Engineer: The target is Ubiquitin-related modifier 1. The site spans a strand surface, neighboring helices and loops, and the C-terminal tail. The binder is an antibody Fv.

Target sequence: MAAPVSLQVEFGGGAELLFDGVKKHQVTLPSQPEPWDIRNLLKWIKQNLLKERPELFMQGESVRPGILVLINDADWELMGELDYKLQDQDNVLFISTLHGG

Starting design: VH: QVQLVQSGAEVKKPGASVKVSCKASGYTFTDYNINWVRQATGQGLEWMGWMLVEYGRAGYAQKFQGRVTMTRNTSISTAYMELSSLRSEDTAVYYCARMPYFGSPDSPDGLDVWGQGTTVTVSS VL: QSVLTQPPSVSAAPGQKVTISCSGSSSNIGGYEVYWYQQLPGTAPKLLIYSNSKRNSGIPDRFSGSKSGTSATLGITGLQTGDEADYYCGTELLSGFISPVFGGGTKLTVL

The predicted pose of the binder on its target:
């Protein structure tokens, strides 16, 4: 029932290293019964984009502590965090604030 | 040679503001975060906040929330820290230090390059 | 009072060894890597040890670091008068984002 969603997923602050060094990803999420929210986006990212060391990006269903999440330049805390429903043309940015290693 | 060079010493009165600059050279400025750490005479190191240089965003220690602003100008590889409503207990040496980006397996992590420090004296 | 506890001072003669302890908790040292910084008189801190036990470039092997549980130790052997400095342990603490936290510092005197 949910329509496909096209969005840009961006990784910064070194998080892009977990994704072959590619910062910007144009993503098309397929139709599914459930609405696309950040929670489901993270599952999709883990399954489809994440190349290595998933523990450095995710903890449980969410991002690892120390990763900032911006939705269209707004902190996701203002947008509903995991429950934010994605809209077509969204930009979701994951910035690691972790320093090396 | 990688270095961070800070602006000169400042003498301020209580209630004033101070803005300290930190100019980076010898590396790609946007590949590292800049942290600000202060040290009062005879005291330990106190973290104030960091600046995500690539994105122009900052995170502040709770103690300084509302009084500190951290910014940068990437075209001149310079970070800034401004502290307002100065008190005598803000008398300290203020350091900038860089933090390497996440995930480099062979790079040291932590605050690997420090500026020389900027002495700020707050006296009436 | 510092989140990370270090002895305020230690001393030893040239050629001897010392250890400097750093005590924390499961929310800092127990969950994050430990760093050690040297601050010579009148200078900025210098990174000695990162990732609990790895020496930074140019740091002689007489400096060593270790971590066990919620505590960490800096070891210095073959003490030289030039080692007289303040030594800080550091680690990370999560409070909305991961940020540095420092111990109170240990003054090393070489007698």
């Amino acid at each position: 029932m949910a329509a496909p969603v096209s969005l840009q997923v961006e990784f910064g602050g070194g998080a892009e290293l977990l994704f072959d060094g590619v910062k910007k990803h144009q993503v098309t999420l397929p139709s599914q019964p459930e609405p696309w929210d950040i929670r489901n986006l993270l599952k999709w990212i883990k399954q489809n984009l994440l190349k290595e060391r998933p523990e450095l990006f995710m903890q449980g269903e969410s991002v690892r502590p120390g990763i900032l999440v911006l939705i269209n330049d707004a902190d996701w805390e203002l947008m509903g965090e995991l429950d934010y429903k994605l809209q077509d043309q969204d930009n979701v940015l994951f910035i690691s604030t972790l320093h090396g290693g | 040679q990688v270095q961070l060079v800070q602006s000169g010493a400042e003498v301020k009165k209580p209630g004033a503001s101070v803005k300290v600059s930190c100019k980076a050279s010898g590396y790609t400025f946007t590949d590292y975060n800049i942290n600000w750490v202060r040290q009062a005479t005879g005291q330990g190191l106190e973290w104030m906040g960091w600046m995500l240089v690539e994105y122009g965003r900052a995170g502040y220690a709770q103690k300084f929330q509302g009084r500190v602003t951290m910014t940068r100008n990437t075209s001149i590889s310079t970070a800034y820290m401004e502290l307002s409503s100065l008190r005598s207990e803000d008398t300290a040496v203020y350091y900038c230090a860089r933090m390497p980006y996440f995930g480099s397996p062979d790079s040291p992590d932590g605050l690997d390059v420090w500026g020389q420090g900027t002495t700020v004296t707050v006296s009436s | 009072q510092s989140v990370l506890t270090q002895p305020p001072s230690v001393s030893a003669a040239p050629g001897q060894k010392v250890t400097i302890s750093c005590s924390g908790s499961s929310s800092n040292i127990g969950g994050y890597e430990v760093y050690w910084y040297q601050q010579l008189p009148g200078t900025a801190p210098k990174l000695l040890i990162y990732s609990n036990s790895k020496r930074n470039s140019g740091i002689p092997d007489r400096f060593s670091g270790s971590k066990s549980g919620t505590s960490a130790t800096l070891g210095i052997t073959g003490l030289q008068t030039g080692d007289e400095a303040d030594y800080y342990c550091g680690t990370e603490l999560l409070s909305g984002f991961i940020s540095p936290v420092f111990g109170g510092g240990t003054k090393l005197t070489v007698l």

Analyst: All structures here are modeled, and the binding effects estimated from them have not been tested experimentally. Numbering is sequential along each chain. H: and L: mark the binder's heavy and light chains, and residues without a prefix belong to the target. Each candidate is built on and compared with the incumbent, the best design so far.

Engineer: What does L:Y35G do in CDR-L1?

Analyst: The prediction is essentially unchanged, so the starting design stays. The tyrosine only grazes H99 in the target's tail, and glycine has no stable contact. H:D109 also loses its contact with G100. Neither contact appears to contribute much.

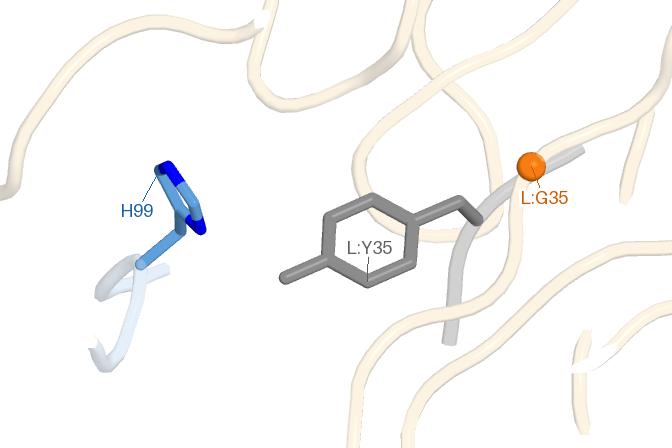
L:Y35G near H99, with the old side chain in gray, the new one in orange and target residues in blue. These views use one predicted model apiece and draw its polar contacts as dashes; some don't hold up in repeat predictions, and the text doesn't count them.

Engineer: And L:I98Y, in CDR-L3?

Analyst: It comes out level in the prediction and is not kept. Isoleucine lies against P65, G66 and L98, whereas tyrosine meets T97 and L98. Elsewhere, H:L52 reaches I95 and the H:P100 backbone hydrogen-bonds to H99, while H:D109 leaves G100. The larger ring seems to trade one set of contacts for another of similar worth.

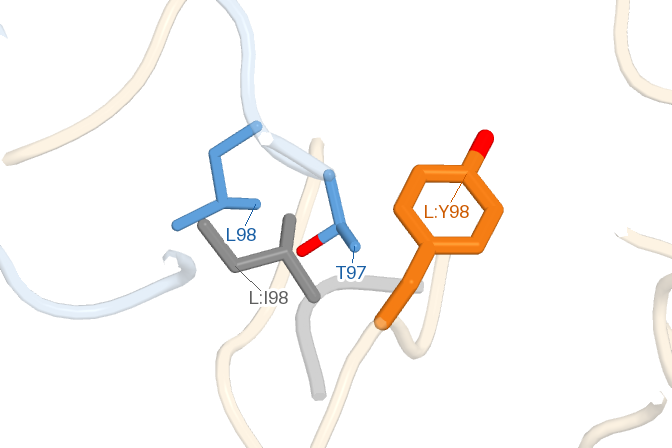
L:I98Y beside T97 and L98, with the old binder overlaid on the new pose.

Engineer: How about H:Y55T, in CDR-H2?

Analyst: That is a large predicted loss. The tyrosine covers G12, L93 and I95 on the target's strands. With threonine the complex cannot be modeled reliably, so there are no new contacts to read. Glycine leaves room for a ring to lie close to the backbone, and a short, branched side chain probably cannot span this patch.

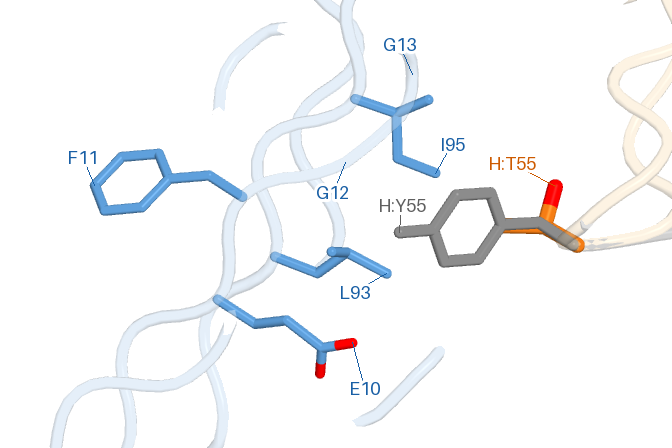
H:Y55T overlaid on the earlier pose, near G12, L93 and I95.

Engineer: What happens with H:G103N, in CDR-H3?

Analyst: It makes no appreciable predicted difference, and the incumbent stays. Glycine brushes L17, G100 and G101, while asparagine rests against H99. There seems to be room for this side chain, but the new contact brings no net benefit.

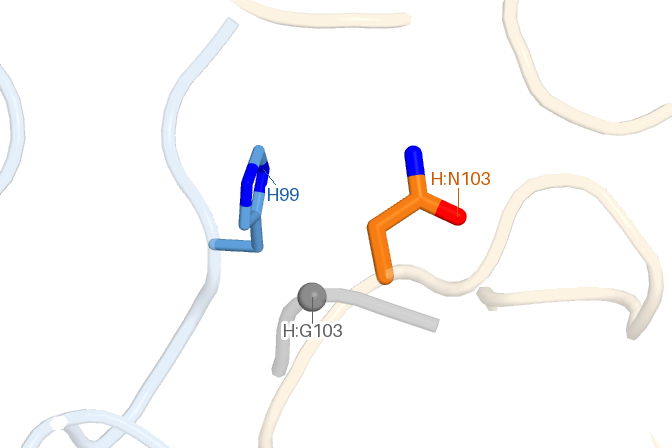
H:G103N beside H99, with the old binder overlaid on the new pose.

Engineer: And H:Y101L, in the same loop?

Analyst: It gives a predicted gain and becomes the incumbent. Tyrosine contacts G13 and G14, and leucine keeps only G13. Two hydrogen bonds appear elsewhere, from H:Y55 to E10 and from the L:I98 backbone to T97. A smaller hydrophobic side chain may fit this glycine loop better and let the rest of the interface settle.

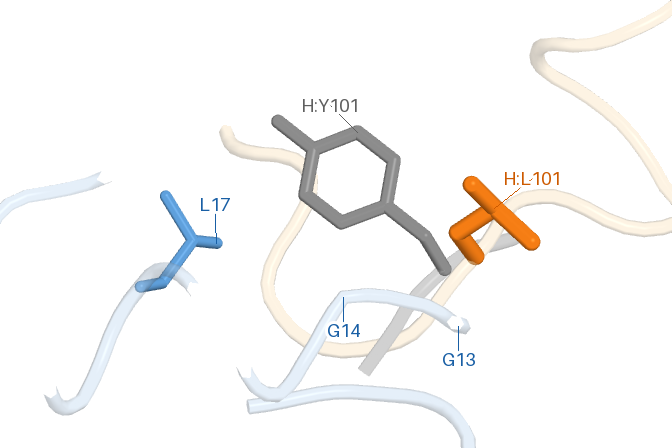
H:Y101L near G13, G14 and L17.

Engineer: What if that position changes again, with H:L101N?

Analyst: That candidate comes out behind in the prediction, so leucine stays. Asparagine still meets G13, and the H:P100 backbone gains a hydrogen bond to H99. However, the bonds from L:E92 to H99 and from the L:I98 backbone to T97 disappear. The two side chains are broadly similar in shape, so polarity is a plausible cause: an amide is costly to shield from water unless it finds a partner.

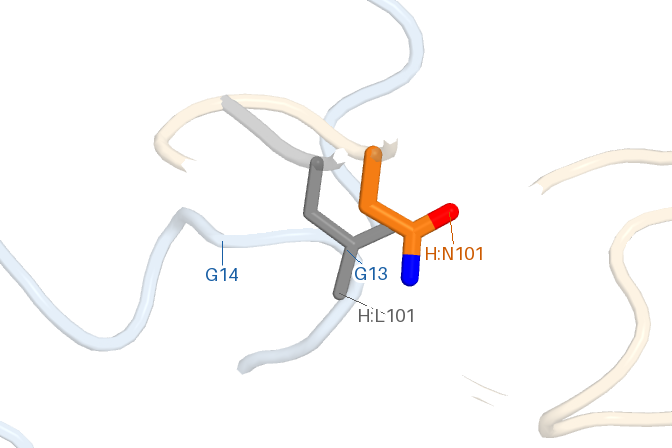
H:L101N beside G13 and G14.

Engineer: How does the combination of H:E54W, H:Y55V, H:F102Y and L:L94S fare?

Analyst: It falls far behind in the prediction and is dropped. In the incumbent, H:E54 forms a salt bridge with K23, H:Y55 covers the strand patch and bonds to E10, and L:L94 touches P65. H:F102 nestles among G14, A15, L18, L56, S96 and L98, with a backbone hydrogen bond to G13. The candidate has no dependable binding geometry. Losing the H:Y55 ring is a suspect, given the threonine result, but these four mutations cannot be separated here.

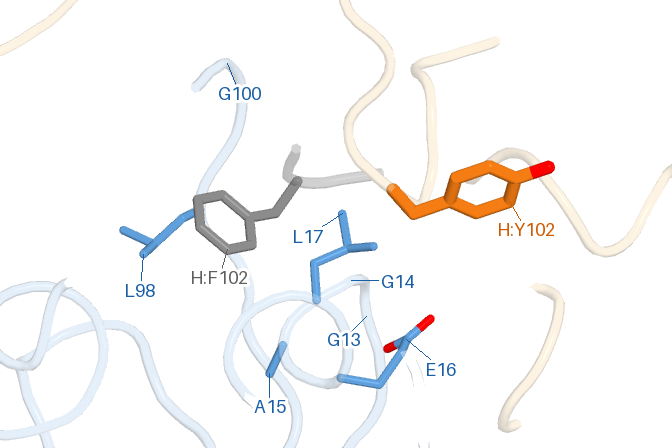
H:F102Y overlaid on the earlier pose, near G13, G14, A15 and L98.

Engineer: What about H:E54W with H:R57Y, H:M99N and L:E92T?

Analyst: The predicted loss is large, and the incumbent holds. Besides the K23 salt bridge, these mutations affect H:R57, which lies against L70, and two partners of H99: H:M99 presses against it, and L:E92 both touches and hydrogen-bonds to it. The model gives no trustworthy placement for this candidate. Disturbing the strand and tail contacts together may be too much, though no single mutation can be blamed.

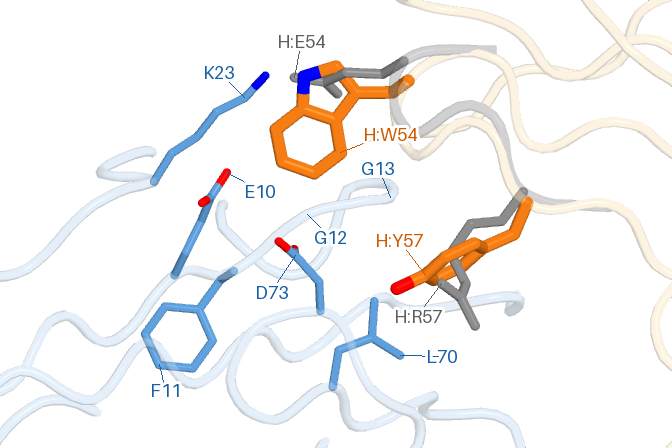
H:R57Y and H:E54W overlaid on the earlier pose, near E10, K23, L70 and D73.

Engineer: What does H:F102Y do alone?

Analyst: It produces a large predicted loss, so phenylalanine stays. The original ring occupies a mostly nonpolar pocket lined by A15, L18, L56 and L98. With one added hydroxyl, the binder no longer settles into a reliable pose. The pocket probably lacks the room or a suitable partner for that group. This mutation would be enough to account for the loss in the earlier combination containing it, though its companions there may also do harm.

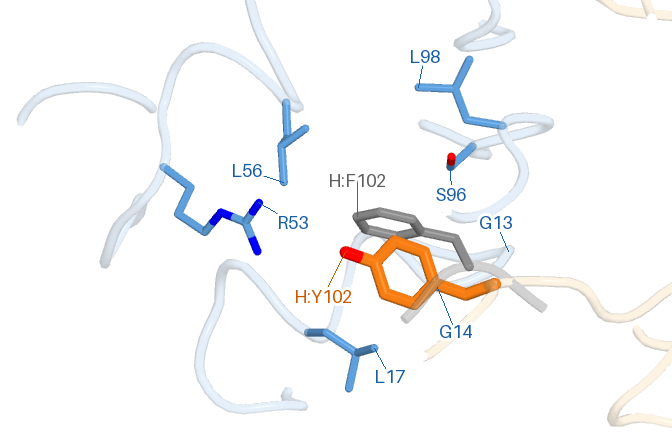
H:F102Y among G14, L17, L56, S96 and L98.

Engineer: And H:Y55L, H:L101N, H:F102Q and L:L94W together?

Analyst: They come out far behind in the prediction, and none is kept. The mutations remove the rings from the strand patch and the pocket, put asparagine beside G13 again, and enlarge the residue at P65. The new contacts are too uncertain to describe. A polar glutamine seems ill suited to a leucine-lined pocket, and H:L101N is unfavorable alone, but each mutation's share is unknown.

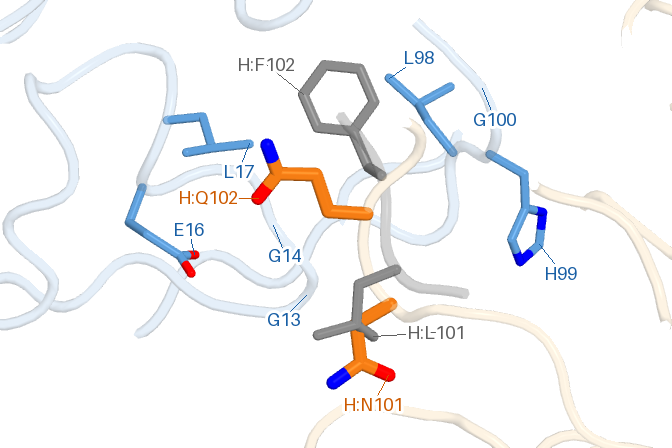
H:F102Q and H:L101N overlaid on the earlier pose, near G13, G14, L17 and L98.

Engineer: What comes of H:S104Y, in CDR-H3?

Analyst: It comes out ahead in the prediction and takes over as incumbent. Serine has no lasting contact, whereas tyrosine lies against E52 and L56 and hydrogen-bonds to E52. That surface offers both a nonpolar face and a polar partner, which plausibly suits a ring with a hydroxyl. Contacts also form between H:L52 and T97 and between L:I98 and P65. The gain comes despite H:F102 leaving L98 and the loss of the hydrogen bonds from L:E92 to H99 and L:I98 to T97.

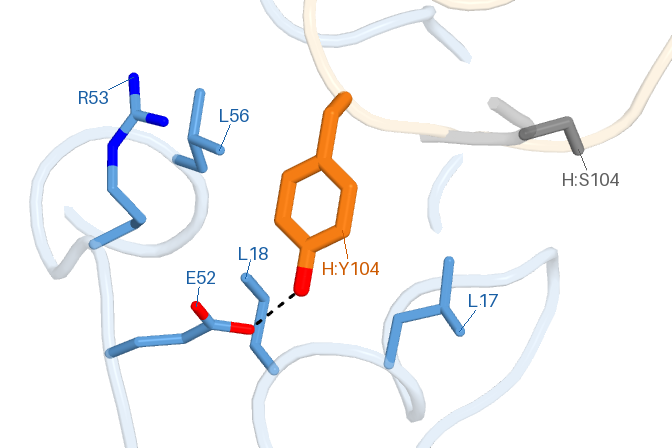
H:S104Y near L18, E52 and L56, with the old binder overlaid on the new pose.

Engineer: Back in CDR-L3, how does L:I98P do?

Analyst: The result is a predicted gain, and proline is carried forward. It touches P65, G66 and L98, just as isoleucine does. The additions lie elsewhere: L:F97 reaches G66 and I67, and L:E33 meets G101. Proline restricts the backbone, so it may hold the loop in a shape that presents the neighboring phenylalanine better. That would fit the earlier finding that tyrosine's extra bulk gains nothing here.

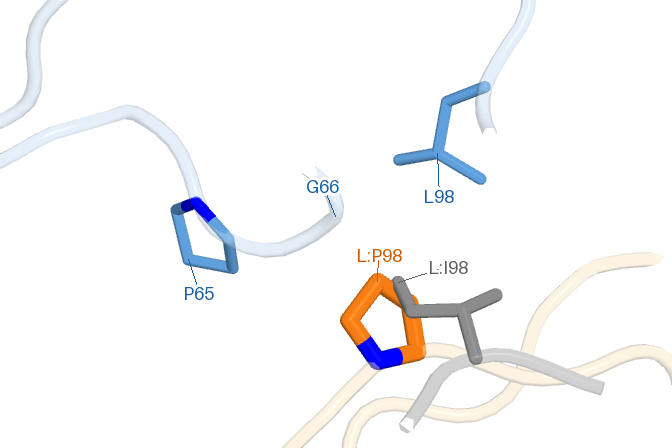
L:I98P beside P65, G66 and L98.

Engineer: What about H:Y55V, H:F102H, H:G103M and L:F97Y?

Analyst: That set brings a large predicted loss and is discarded. The binder shifts position. H:V55 keeps I95 but loses G12 and L93. H:H102 sits outside the pocket, only skimming G13, and H:M103 enters it instead, where the former glycine had a backbone bond to G100. L:Y97 just grazes L68, whereas phenylalanine covers G66, I67, L68 and T97.

H:W50 also leaves T97. A new hydrogen bond from H:E54 to the G13 backbone and a salt bridge from H:R57 to D75 do not make up the difference. No mutation is isolated, but refilling the pocket from a neighboring position is apparently not enough in this combination.

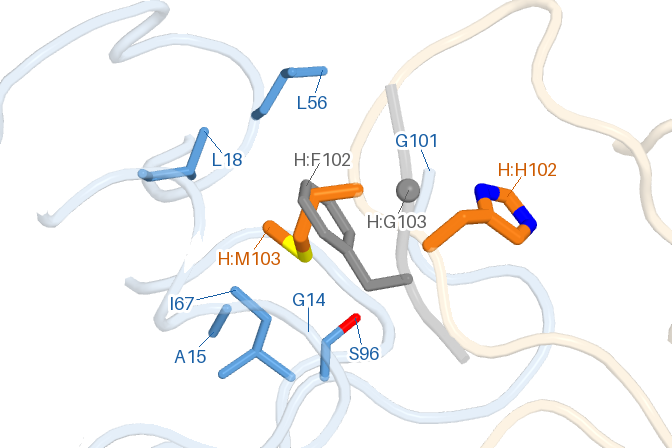
H:F102H and H:G103M near G14, A15, L18, L56 and S96.

Engineer: And L:F97I by itself?

Analyst: The prediction puts it behind, so the incumbent remains. Isoleucine holds none of the ring's contacts with G66, I67, L68 and T97, and L:P98 loses P65. Being hydrophobic seems insufficient here, and the position probably needs phenylalanine's reach and flat face.

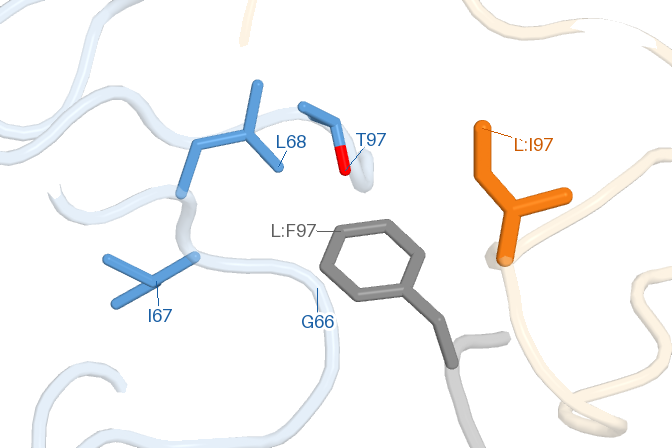
L:F97I near G66, I67, L68 and T97.

Engineer: How do H:E54W, L:E33G, L:L93D and L:L94T do together?

Analyst: They yield a predicted gain, and all four enter the incumbent. H:W54 gives up the salt bridge and only brushes K23. L:G33 replaces glutamate's packing against G101 with a backbone-to-backbone hydrogen bond. L:T94 sits against P65, which leucine hardly reaches in the previous incumbent, and neither L:L93 nor L:D93 has a stable contact.

Along the tail, H:G103 switches its backbone bond from G100 to H99, L:Y32 meets G100, and L:E92 bonds to the H99 backbone. H:F102 loses G100, and L:F97 loses G66. A better fit to the tail may explain the gain, but no one mutation can take the credit.

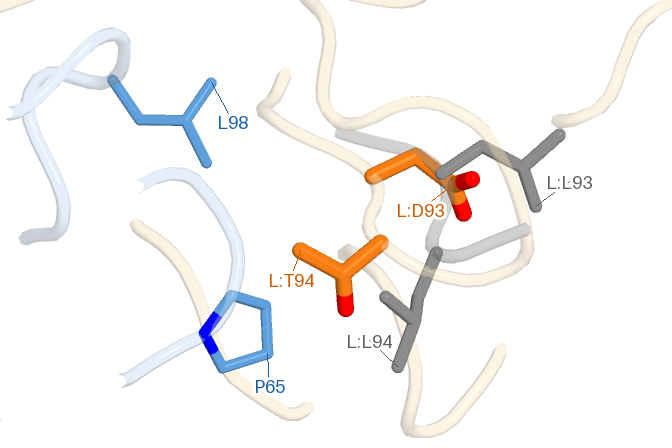
L:L94T and L:L93D near P65 and L98.

Engineer: Which design ranks best overall?

Analyst: That last candidate, which comes out far ahead of the start in the prediction and has a confidently modeled interface. It carries H:E54W, H:Y101L, H:S104Y, L:E33G, L:L93D, L:L94T and L:I98P.

Its sequence is: VH: QVQLVQSGAEVKKPGASVKVSCKASGYTFTDYNINWVRQATGQGLEWMGWMLVWYGRAGYAQKFQGRVTMTRNTSISTAYMELSSLRSEDTAVYYCARMPLFGYPDSPDGLDVWGQGTTVTVSS VL: QSVLTQPPSVSAAPGQKVTISCSGSSSNIGGYGVYWYQQLPGTAPKLLIYSNSKRNSGIPDRFSGSKSGTSATLGITGLQTGDEADYYCGTEDTSGFPSPVFGGGTKLTVL

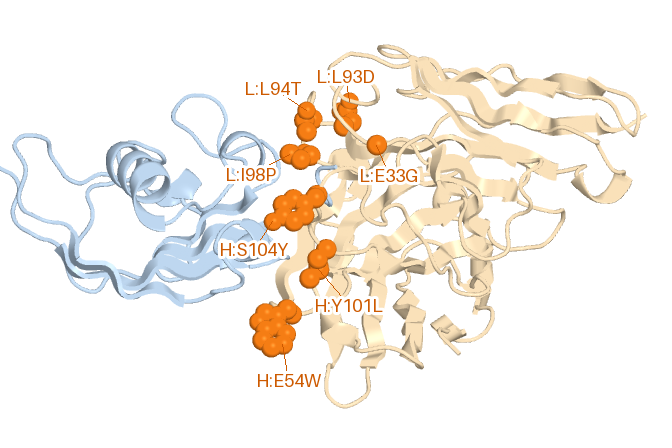
The whole final complex, with the target in pale blue, the binder in pale orange and side chains that differ from the start as orange spheres.

Engineer: So what does this target want from a binder?

Analyst: The predictions favor two aromatic anchors: H:F102 in the pocket formed by G14, A15, L18, L56 and S96, and H:Y55 across G12, L93 and I95. Around them, they favor a moderately sized hydrophobe at H:101 against G13, a tyrosine at H:104 that meets L56 and bonds to E52, and the ring of L:F97 beside a rigid L:P98.

The tail is held in the model by H:W50 and H:L52 against T97, and by hydrogen bonds to H99, G100 and G101 from H:G103, H:S107, H:P108, L:E92 and L:G33. Many involve backbone atoms, as suits a tail ending in glycines. The K23 salt bridge appears dispensable, at least in the final combination.

The predictions argue against adding a hydroxyl at H:102, shortening H:Y55 to a small branched residue, putting a polar amide at H:101, or exchanging the L:F97 ring for isoleucine.